Engineer: The site on this target includes a lone tryptophan, set in a loop beyond the helices. The protein is a DUF4373 domain-containing protein from Pseudomonadota, possibly just one domain of it, and the binder is a 93-residue minibinder.

Target sequence: MDEYNKNRKDIHILNGKLFYNIEIFGDYLAQREKYKSHKGLDAVHFYLVCKYGWLPSVARSLSFDDLNFLLAEEMHGWTLPPEAR

Starting design: SLKSIDELIAEAESLLKYLDETAARDEANAKTEAQKKRAKERAPWIADDKDDANIILNHLQSFKSGKIPYVDLAYIQQVLYNLKFFIINQYAN

Predicted structure:
Amino acid sequence: MDEYNKNRKDIHILNGKLFYNIEIFGDYLAQREKYKSHKGLDAVHFYLVCKYGWLPSVARSLSFDDLNFLLAEEMHGWTLPPEAR
Amino acid sequence: SLKSIDELIAEAESLLKYLDETAARDEANAKTEAQKKRAKERAPWIADDKDDANIILNHLQSFKSGKIPYVDLAYIQQVLYNLKFFIINQYAN
């Protein structure tokens, strides 16, 4: 694999890993809030809908960067659980 | 706003420095058994996070040095921002 293909592949893998971390945080939110029907990213969106009174379409349109910004206080000091590592 | 390649390199290097400082702080603060256990658990996390920051840094440096013909700077900036966000929050205590 040439250097260019390896480097861009590794960046895409890293981006996917970082988005996966948001989905695991959604599972934490679901547990904390006792959601029965929402997990992962769906739980993140539902949490934000409930917190800010948004339509679901607004929450679902948020970029990865916006999600990190909005979740900053909630994720302070939060770590991935061992089973998700 | 889109940052220059040199600004992104500096941010990746600063993140690597932050991770080294975090490891040093964990080692220096490991007095009780609980603190030693925490430092032991976090050491592989720090190593993995440094690998991730180096993926970004190496990609940028390869482009800057002419080893590769193209880099999507806007995409790299987004990935670095999200990596920095995760790392800072993970080690916030």

How is each change judged?

Analyst: Every structure and outcome is a computer prediction, with nothing measured in a lab. Each step changes the binder and is compared with the working design, the best so far.

Engineer: Take phenylalanine in place of both Tyr75 and Tyr81, and serine in place of Lys84. Is affinity predicted to rise or fall?

Analyst: Neither; predicted affinity is conserved, so the working design stays. In the binder's third helix, Phe75 still packs against target Ile11, His12 and Asn15 but loses hydrogen bonds to the last two, which suggests those bonds are dispensable. Phe81 only grazes target Asp65, and neither residue at 84 makes steady contact.

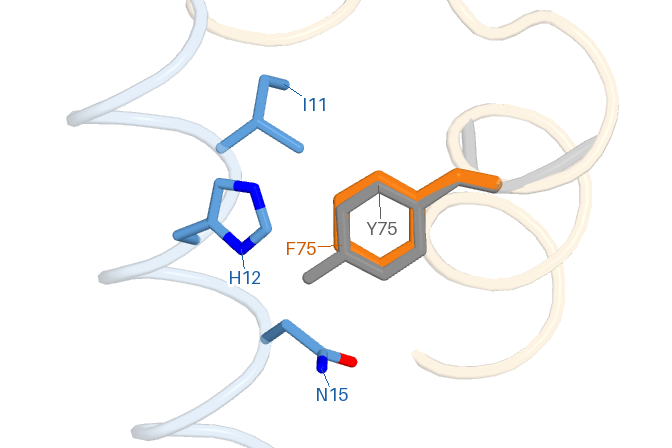
Phenylalanine in place of Tyr75 near target Ile11, His12 and Asn15, with the old side chain gray, the new one orange and target residues blue. Dashes in these pictures mark polar contacts in a single prediction; the text counts only contacts that most of the models share.

Engineer: Would isoleucine in place of His59, histidine in place of Gln78 and glycine in place of Val79 bind better or worse in the model?

Analyst: Far worse, by prediction. Ile59, in the second helix, keeps target Asn7 but loses Ile11. Gly79 gives up valine's packing on target Leu14 and Asn15, and glycine tends to destabilize helices. These losses probably outweigh His78's new hydrogen bond to target Asp65.

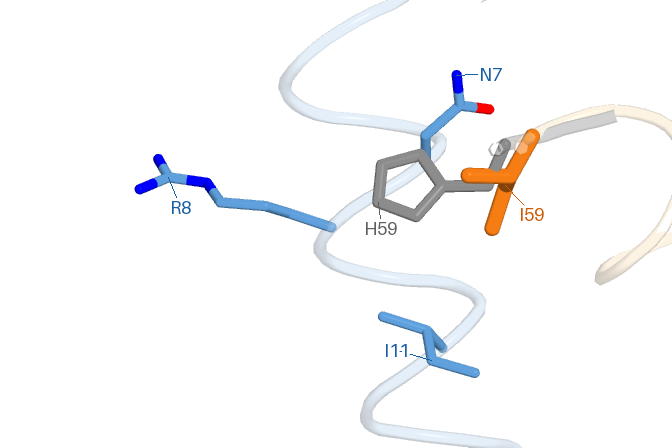
Isoleucine in place of His59, with target Asn7, Arg8 and Ile11.

Engineer: With phenylalanine in place of Tyr81 and serine in place of Ala92, would predicted binding strengthen?

Analyst: No, it is expected to stay about the same. Phe81 leaves target Asp65, and Ser92, in the binder's tail, only brushes target His76. Binder Gln90 gains hydrogen bonds to the backbone of target Trp78 and Leu80, perhaps compensating.

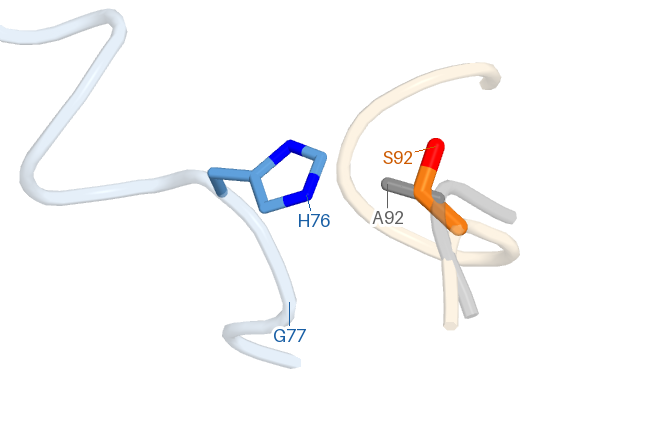
Serine in place of Ala92, with target His76 and Gly77.

Engineer: Does serine in place of Asp52, with glutamine in place of Tyr81, gain or lose computed affinity?

Analyst: Neither; computed affinity holds. Ser52 still touches target Leu14 but loses the salt bridge to Lys17, and Gln81 has no steady partner. Both lost contacts appear expendable here.

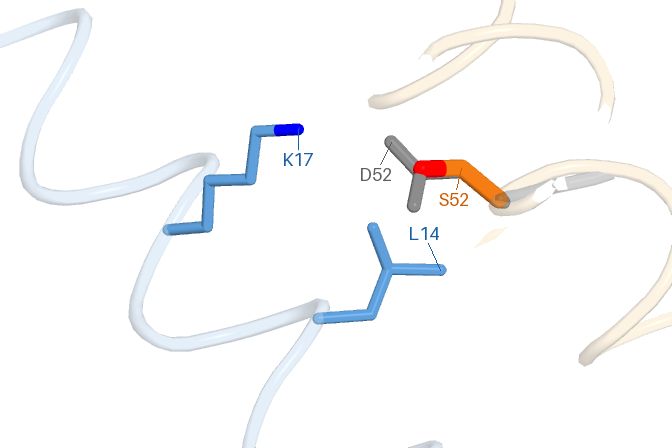
Serine in place of Asp52, with target Leu14 and Lys17.

Engineer: Is predicted binding better or worse with leucine in place of Ile56, arginine in place of Phe85 and methionine in place of Phe86?

Analyst: Worse, in the prediction. Leu56 adds target Ile11, but the binder's new arginine hardly reaches the patch of target Asn68, Ala72 and Met75 that phenylalanine covered. Met86 trades target Asn21 and Leu80 for Leu18. A charge facing a largely nonpolar patch and the lost ring at 86 are both plausible causes.

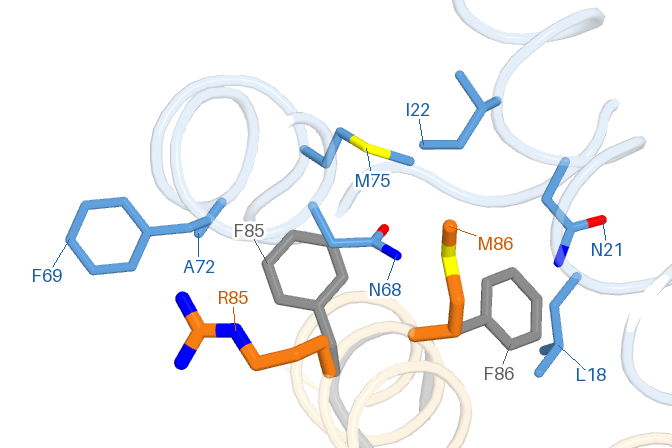
Methionine in place of Phe86 and arginine in place of Phe85, with target Leu18, Asn21, Ala72 and Met75.

Engineer: Would leucine in place of Val79, tyrosine in place of Phe86 and arginine in place of Asn89 strengthen modelled binding?

Analyst: No, it is predicted to weaken instead. Leu79 adds target Ile11, but Tyr86 exchanges target Leu80 for Leu18. Arg89 loses the backbone-to-backbone hydrogen bond with target Gly77 and bonds to Trp78's backbone instead. The fit against the target's loop may be what suffers.

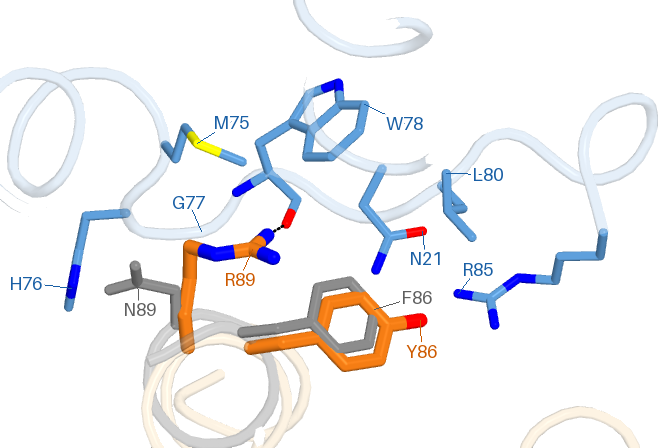
Arginine in place of Asn89 and tyrosine in place of Phe86, with target Asn21, Gly77, Trp78 and Leu80.

Engineer: What happens to predicted affinity with arginine in place of Gln90 and proline in place of Ala92?

Analyst: The design is predicted to lose affinity. Arg90 keeps target Thr79 but loses the hydrogen bond to target Arg85, whose charge it may repel. Pro92 rests against target His76 and Gly77, while binder Phe86 slips from target Leu80 toward Ile22, Phe64 and Met75.

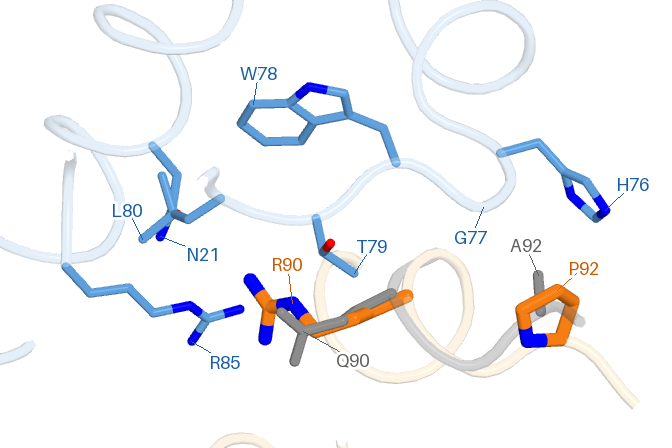
Arginine in place of Gln90 and proline in place of Ala92, with target His76, Gly77, Thr79 and Arg85.

Engineer: How about tryptophan in place of Asn82, and isoleucine in place of both Phe85 and Asn89: better or worse?

Analyst: Worse than the working design, as modelled, and the binder shifts position. Asn82 touched target Phe64, Asp65 and Asn68, whereas Trp82 meets target Leu18, Phe19, Ile22, Leu41 and His45. Ile85 moves to target Leu67, and Ile89 loses the bond to target Gly77. Tryptophan may be too bulky for the original arrangement.

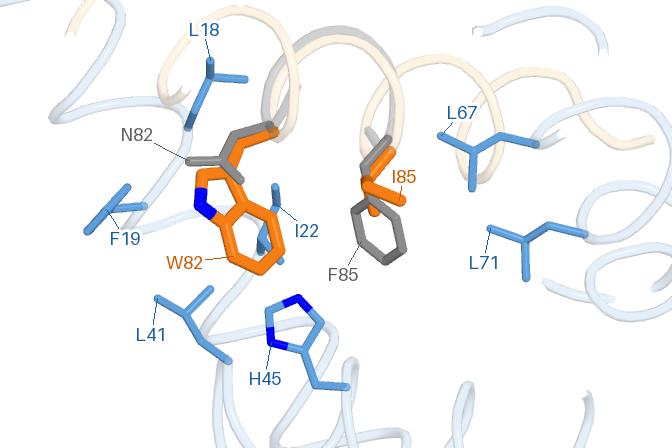
Tryptophan in place of Asn82 and isoleucine in place of Phe85, with the old binder overlaid on the new pose near target Leu18, Phe19, Ile22 and Leu67.

Engineer: Given leucine in place of Ile56, valine in place of Tyr70 and isoleucine in place of Phe85, would computed binding tighten?

Analyst: No, computed binding stays about level. Leu56 adds target Ile11, Val70 in the binder's loop nearly lets go of target Tyr4, and Ile85 keeps only target Ala72. Position 85 apparently needs no ring.

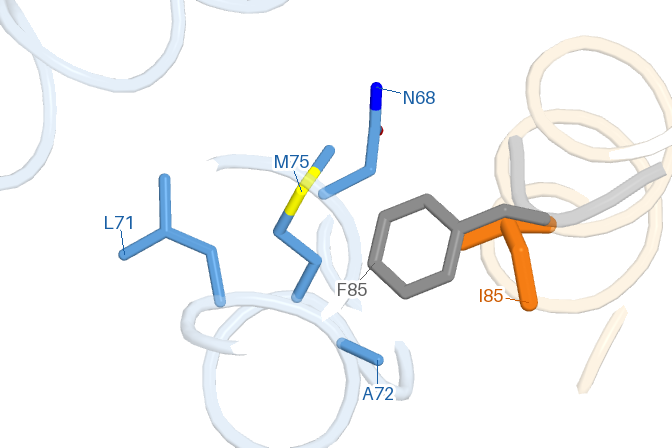
Isoleucine in place of Phe85, with target Asn68, Ala72 and Met75.

Engineer: Does phenylalanine in place of Trp45, tyrosine in place of Lys67 and arginine in place of Tyr81 gain or lose predicted affinity?

Analyst: Neither; it is predicted to be conserved. Phe45, in the second helix, stays against target Arg85 and swaps Thr79 for Pro82. Tyr67 keeps target Glu3. Arg81 forms a salt bridge with target Asp65, but binder Ser62 loses its hydrogen bond to target Glu3, so gains and losses may cancel.

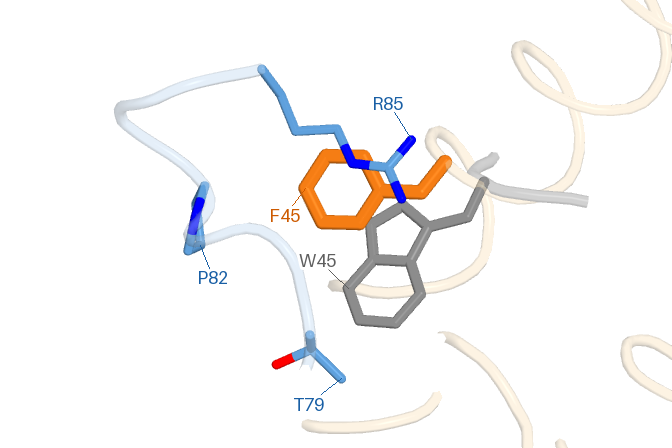
Phenylalanine in place of Trp45, with target Thr79, Pro82 and Arg85.

Engineer: Would glutamate in place of Gln78, phenylalanine in place of Tyr81 and tyrosine in place of Phe85 bind better or worse?

Analyst: About the same, the prediction says. Glu78 brings a like charge close to target Asp65, which Phe81 still touches, and Tyr85 keeps target Asn68 and Ala72 but loses Met75. The contacts don't explain why the repulsion is tolerated.

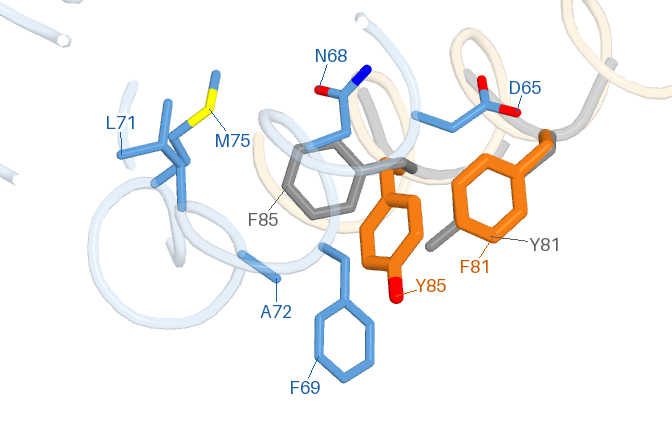
Tyrosine in place of Phe85 and phenylalanine in place of Tyr81, with target Asp65, Asn68, Ala72 and Met75.

Engineer: If the binder carried glutamine in place of Trp45 and arginine in place of Gln78, would binding strengthen?

Analyst: No, it is expected to weaken. Gln45 hydrogen-bonds to target Arg85 but leaves Thr79, and Arg78 touches target Asp65 without a salt bridge. Binder Phe86 loses target Leu80, and binder Gln90 its bond to target Arg85, so a looser hold on the target's tail is a possible cause.

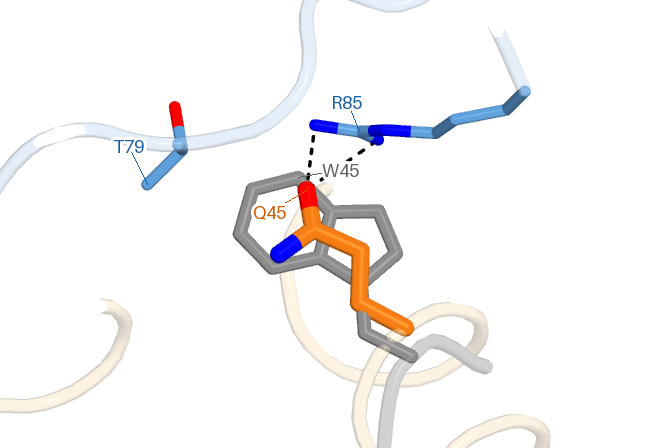
Glutamine in place of Trp45, with target Thr79 and Arg85.

Engineer: Is affinity gained or lost with arginine in place of Tyr75 and tyrosine in place of Phe85?

Analyst: Neither; modelled affinity is much the same. Arg75 abandons target Ile11, His12 and Asn15 for a salt bridge with Asp65, which may offset the lost packing. Tyr85 retains only target Ala72.

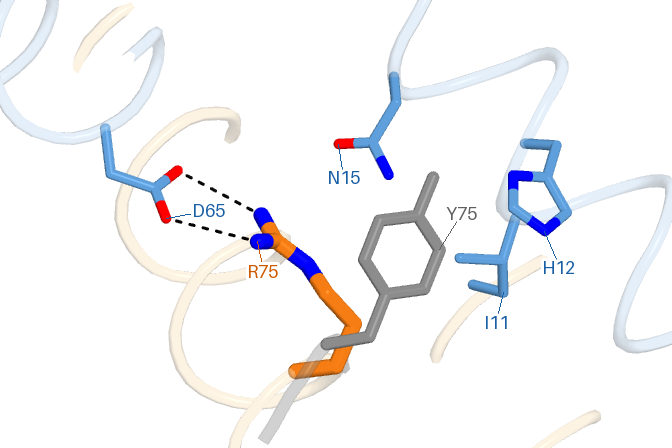
Arginine in place of Tyr75, with target Ile11, His12, Asn15 and Asp65.

Engineer: And arginine in place of Lys67, lysine in place of Leu83 and tyrosine in place of Phe85: better or worse?

Analyst: Neither; predicted binding is about equal. Arg67 adds a salt bridge to target Glu3, and Lys83 keeps leucine's contact with target Leu18, probably through its long carbon chain. Tyr85 merely skims target Asn68, again suggesting that ring contributes little.

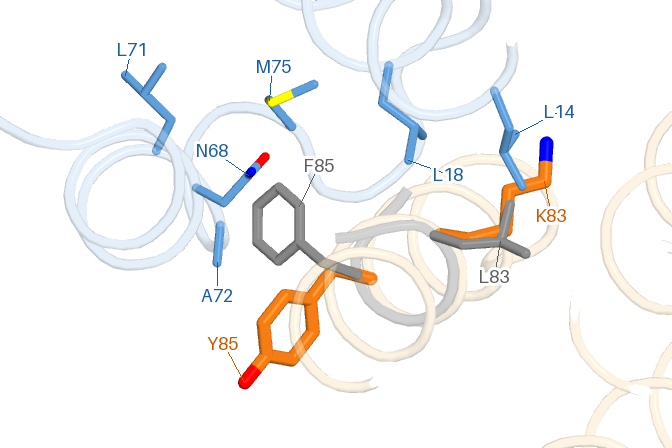
Tyrosine in place of Phe85 and lysine in place of Leu83, with target Leu18, Asn68 and Ala72.

Engineer: Would lysine in place of Ser62, valine in place of Phe86 and aspartate in place of Asn89 make binding stronger?

Analyst: No, it is predicted to weaken sharply. Lys62 gains a salt bridge to target Glu3 and a hydrogen bond to Asn7, but Val86 reaches only target Leu18, losing Asn21 and Leu80. Asp89 keeps the bond to target Gly77, loses His76 and puts a charge beside Met75. The missing ring or that charge could be responsible.

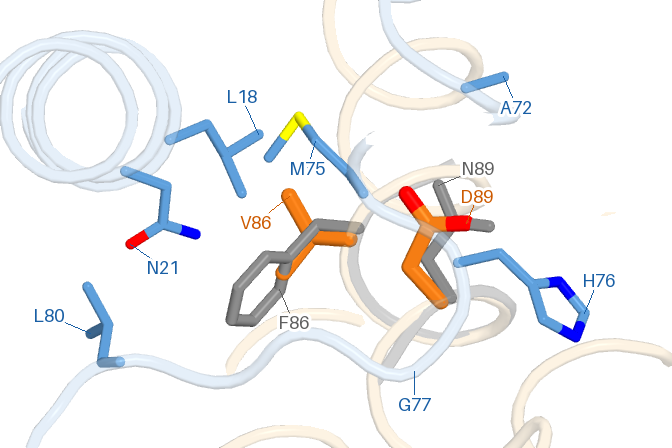
Aspartate in place of Asn89 and valine in place of Phe86, with target Leu18, Asn21, Met75 and Leu80.

Engineer: Does valine in place of Phe85, with alanine in place of Asn89, gain or lose affinity?

Analyst: It gains predicted affinity, and both changes enter the working design. Val85 keeps target Asn68 and Ala72 while releasing Met75. Ala89 drops target His76 but keeps Met75 and the backbone bond to Gly77. Binder Phe86 now reaches target Trp78, and binder Gln90 bonds to that residue's backbone. Smaller side chains may let the helix settle closer, though neither change is tested alone.

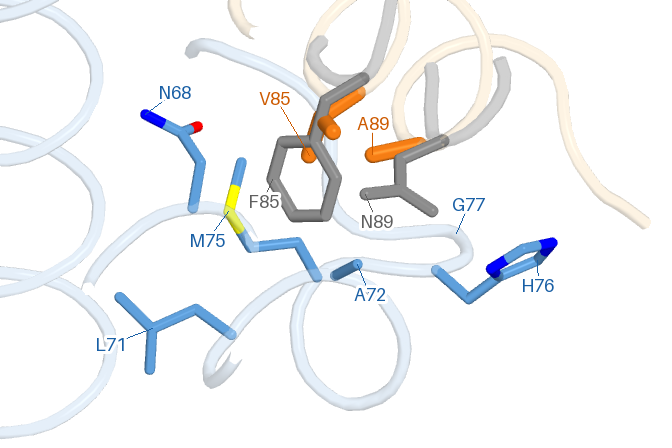
Alanine in place of Asn89 and valine in place of Phe85, with target Asn68, Ala72, Met75 and Gly77.

Engineer: Would tyrosine in place of His59, phenylalanine in place of Tyr81 and alanine in place of Asn82 bind better or worse than that?

Analyst: Better, as computed, so all three carry forward. Tyr59 adds target Arg8 to Asn7 and Ile11. Position 81, by now against target Phe69, adds Asn68. Ala82 gives up a hydrogen bond to target Asn68 and sits against Leu18 and Phe64, nonpolar neighbors that should suit a methyl group. Binder Asp49 also gains a salt bridge with target Arg85. No single change can take the credit.

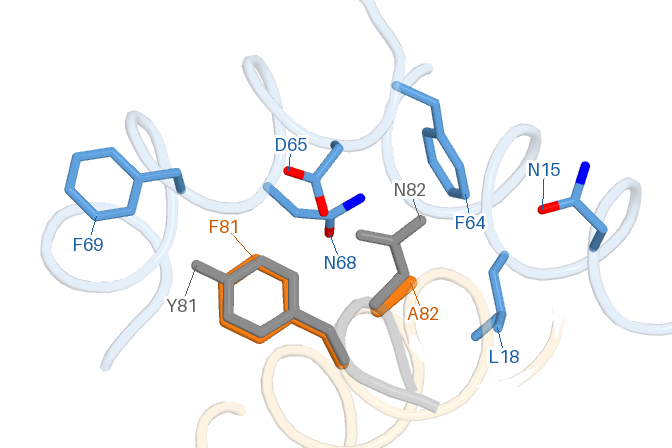
Alanine in place of Asn82 and phenylalanine in place of Tyr81, with target Leu18, Phe64, Asn68 and Phe69.

Engineer: With arginine in place of Trp45, alanine in place of Ser62 and phenylalanine in place of Tyr75, would binding strengthen?

Analyst: No, it is predicted to stay about the same. Arg45 loses target Pro82 and sits by the like-charged target Arg85, which loses its bridge to binder Asp49. Ala62 drops the hydrogen bond to target Glu3, and Phe75 keeps its packing without its hydrogen bonds. Why these losses cost so little is unclear.

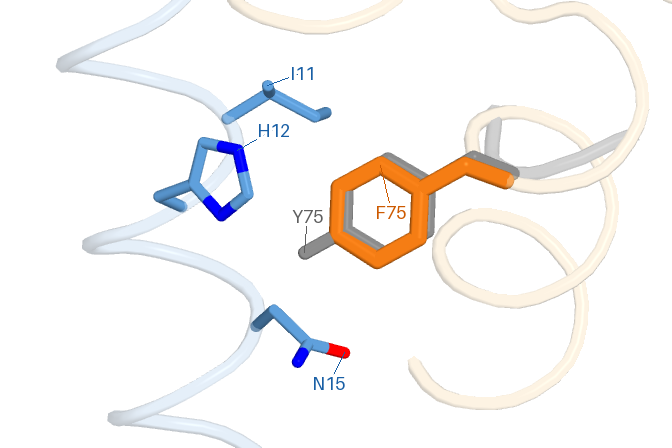
Phenylalanine in place of Tyr75, with target Ile11, His12 and Asn15.

Engineer: Does methionine in place of Glu41, isoleucine in place of Asp52 and glutamate in place of Leu83 gain or lose affinity?

Analyst: It loses predicted affinity. Position 41 has no steady contact either way. Ile52 keeps target Leu14 but loses the bridge to Lys17, a loss tolerated with serine. Glu83 sets a short, charged side chain against target Leu18, which may suit it less than lysine's longer chain.

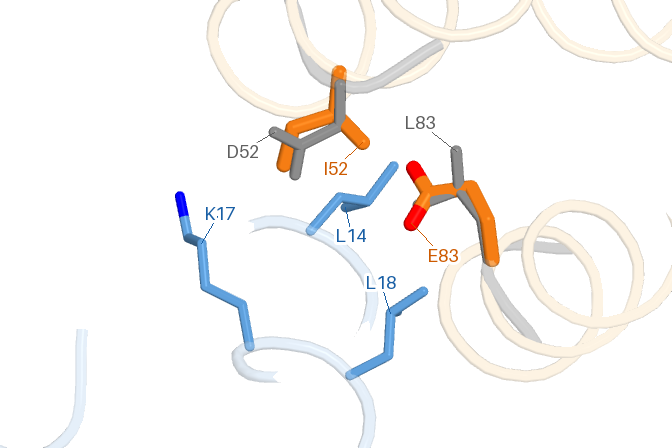
Isoleucine in place of Asp52 and glutamate in place of Leu83, with target Leu14, Lys17 and Leu18.

Engineer: Which design comes out best?

Analyst: The one carrying Tyr59, Phe81, Ala82, Val85 and Ala89. It is predicted to bind far better than the start, with a confidently modelled interface.

Final design: SLKSIDELIAEAESLLKYLDETAARDEANAKTEAQKKRAKERAPWIADDKDDANIILNYLQSFKSGKIPYVDLAYIQQVLFALKVFIIAQYAN

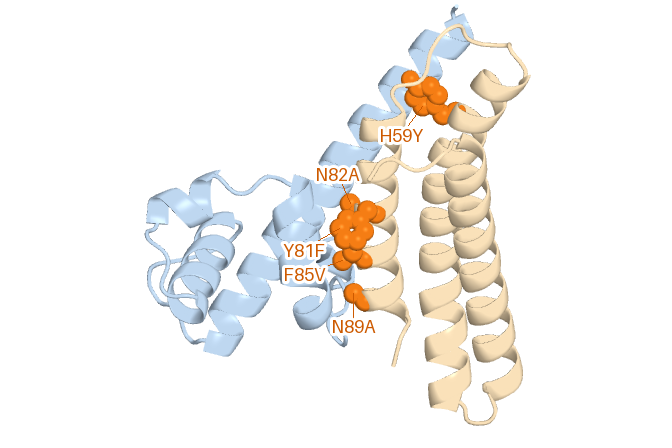
The final complex, with the target pale blue, the binder pale orange and side chains that differ from the start as orange spheres.

Engineer: So what does this target want from a binder?

Analyst: The predictions favor nonpolar cover for target Ile11, Leu14 and Leu18, supplied by binder Ile55, Ile56, Tyr59, Val79 and Leu83. Along the binder's third helix they favor small side chains at 82, 85 and 89, facing target Phe64, Ala72 and Met75. Among these sits Phe86, reaching target Trp78 and Leu80, while binder Gln90 hydrogen-bonds to that loop's backbone. Every variant replacing Phe86 or Gln90 fares worse, though always alongside other changes.

Binder positions 67, 75 and 81 accept varied side chains, and added salt bridges bring no clear predicted gain. The predictions argue against glycine at 79, tryptophan at 82, glutamate at 83 and charges at 85, 89 or 90, each judged only in combination.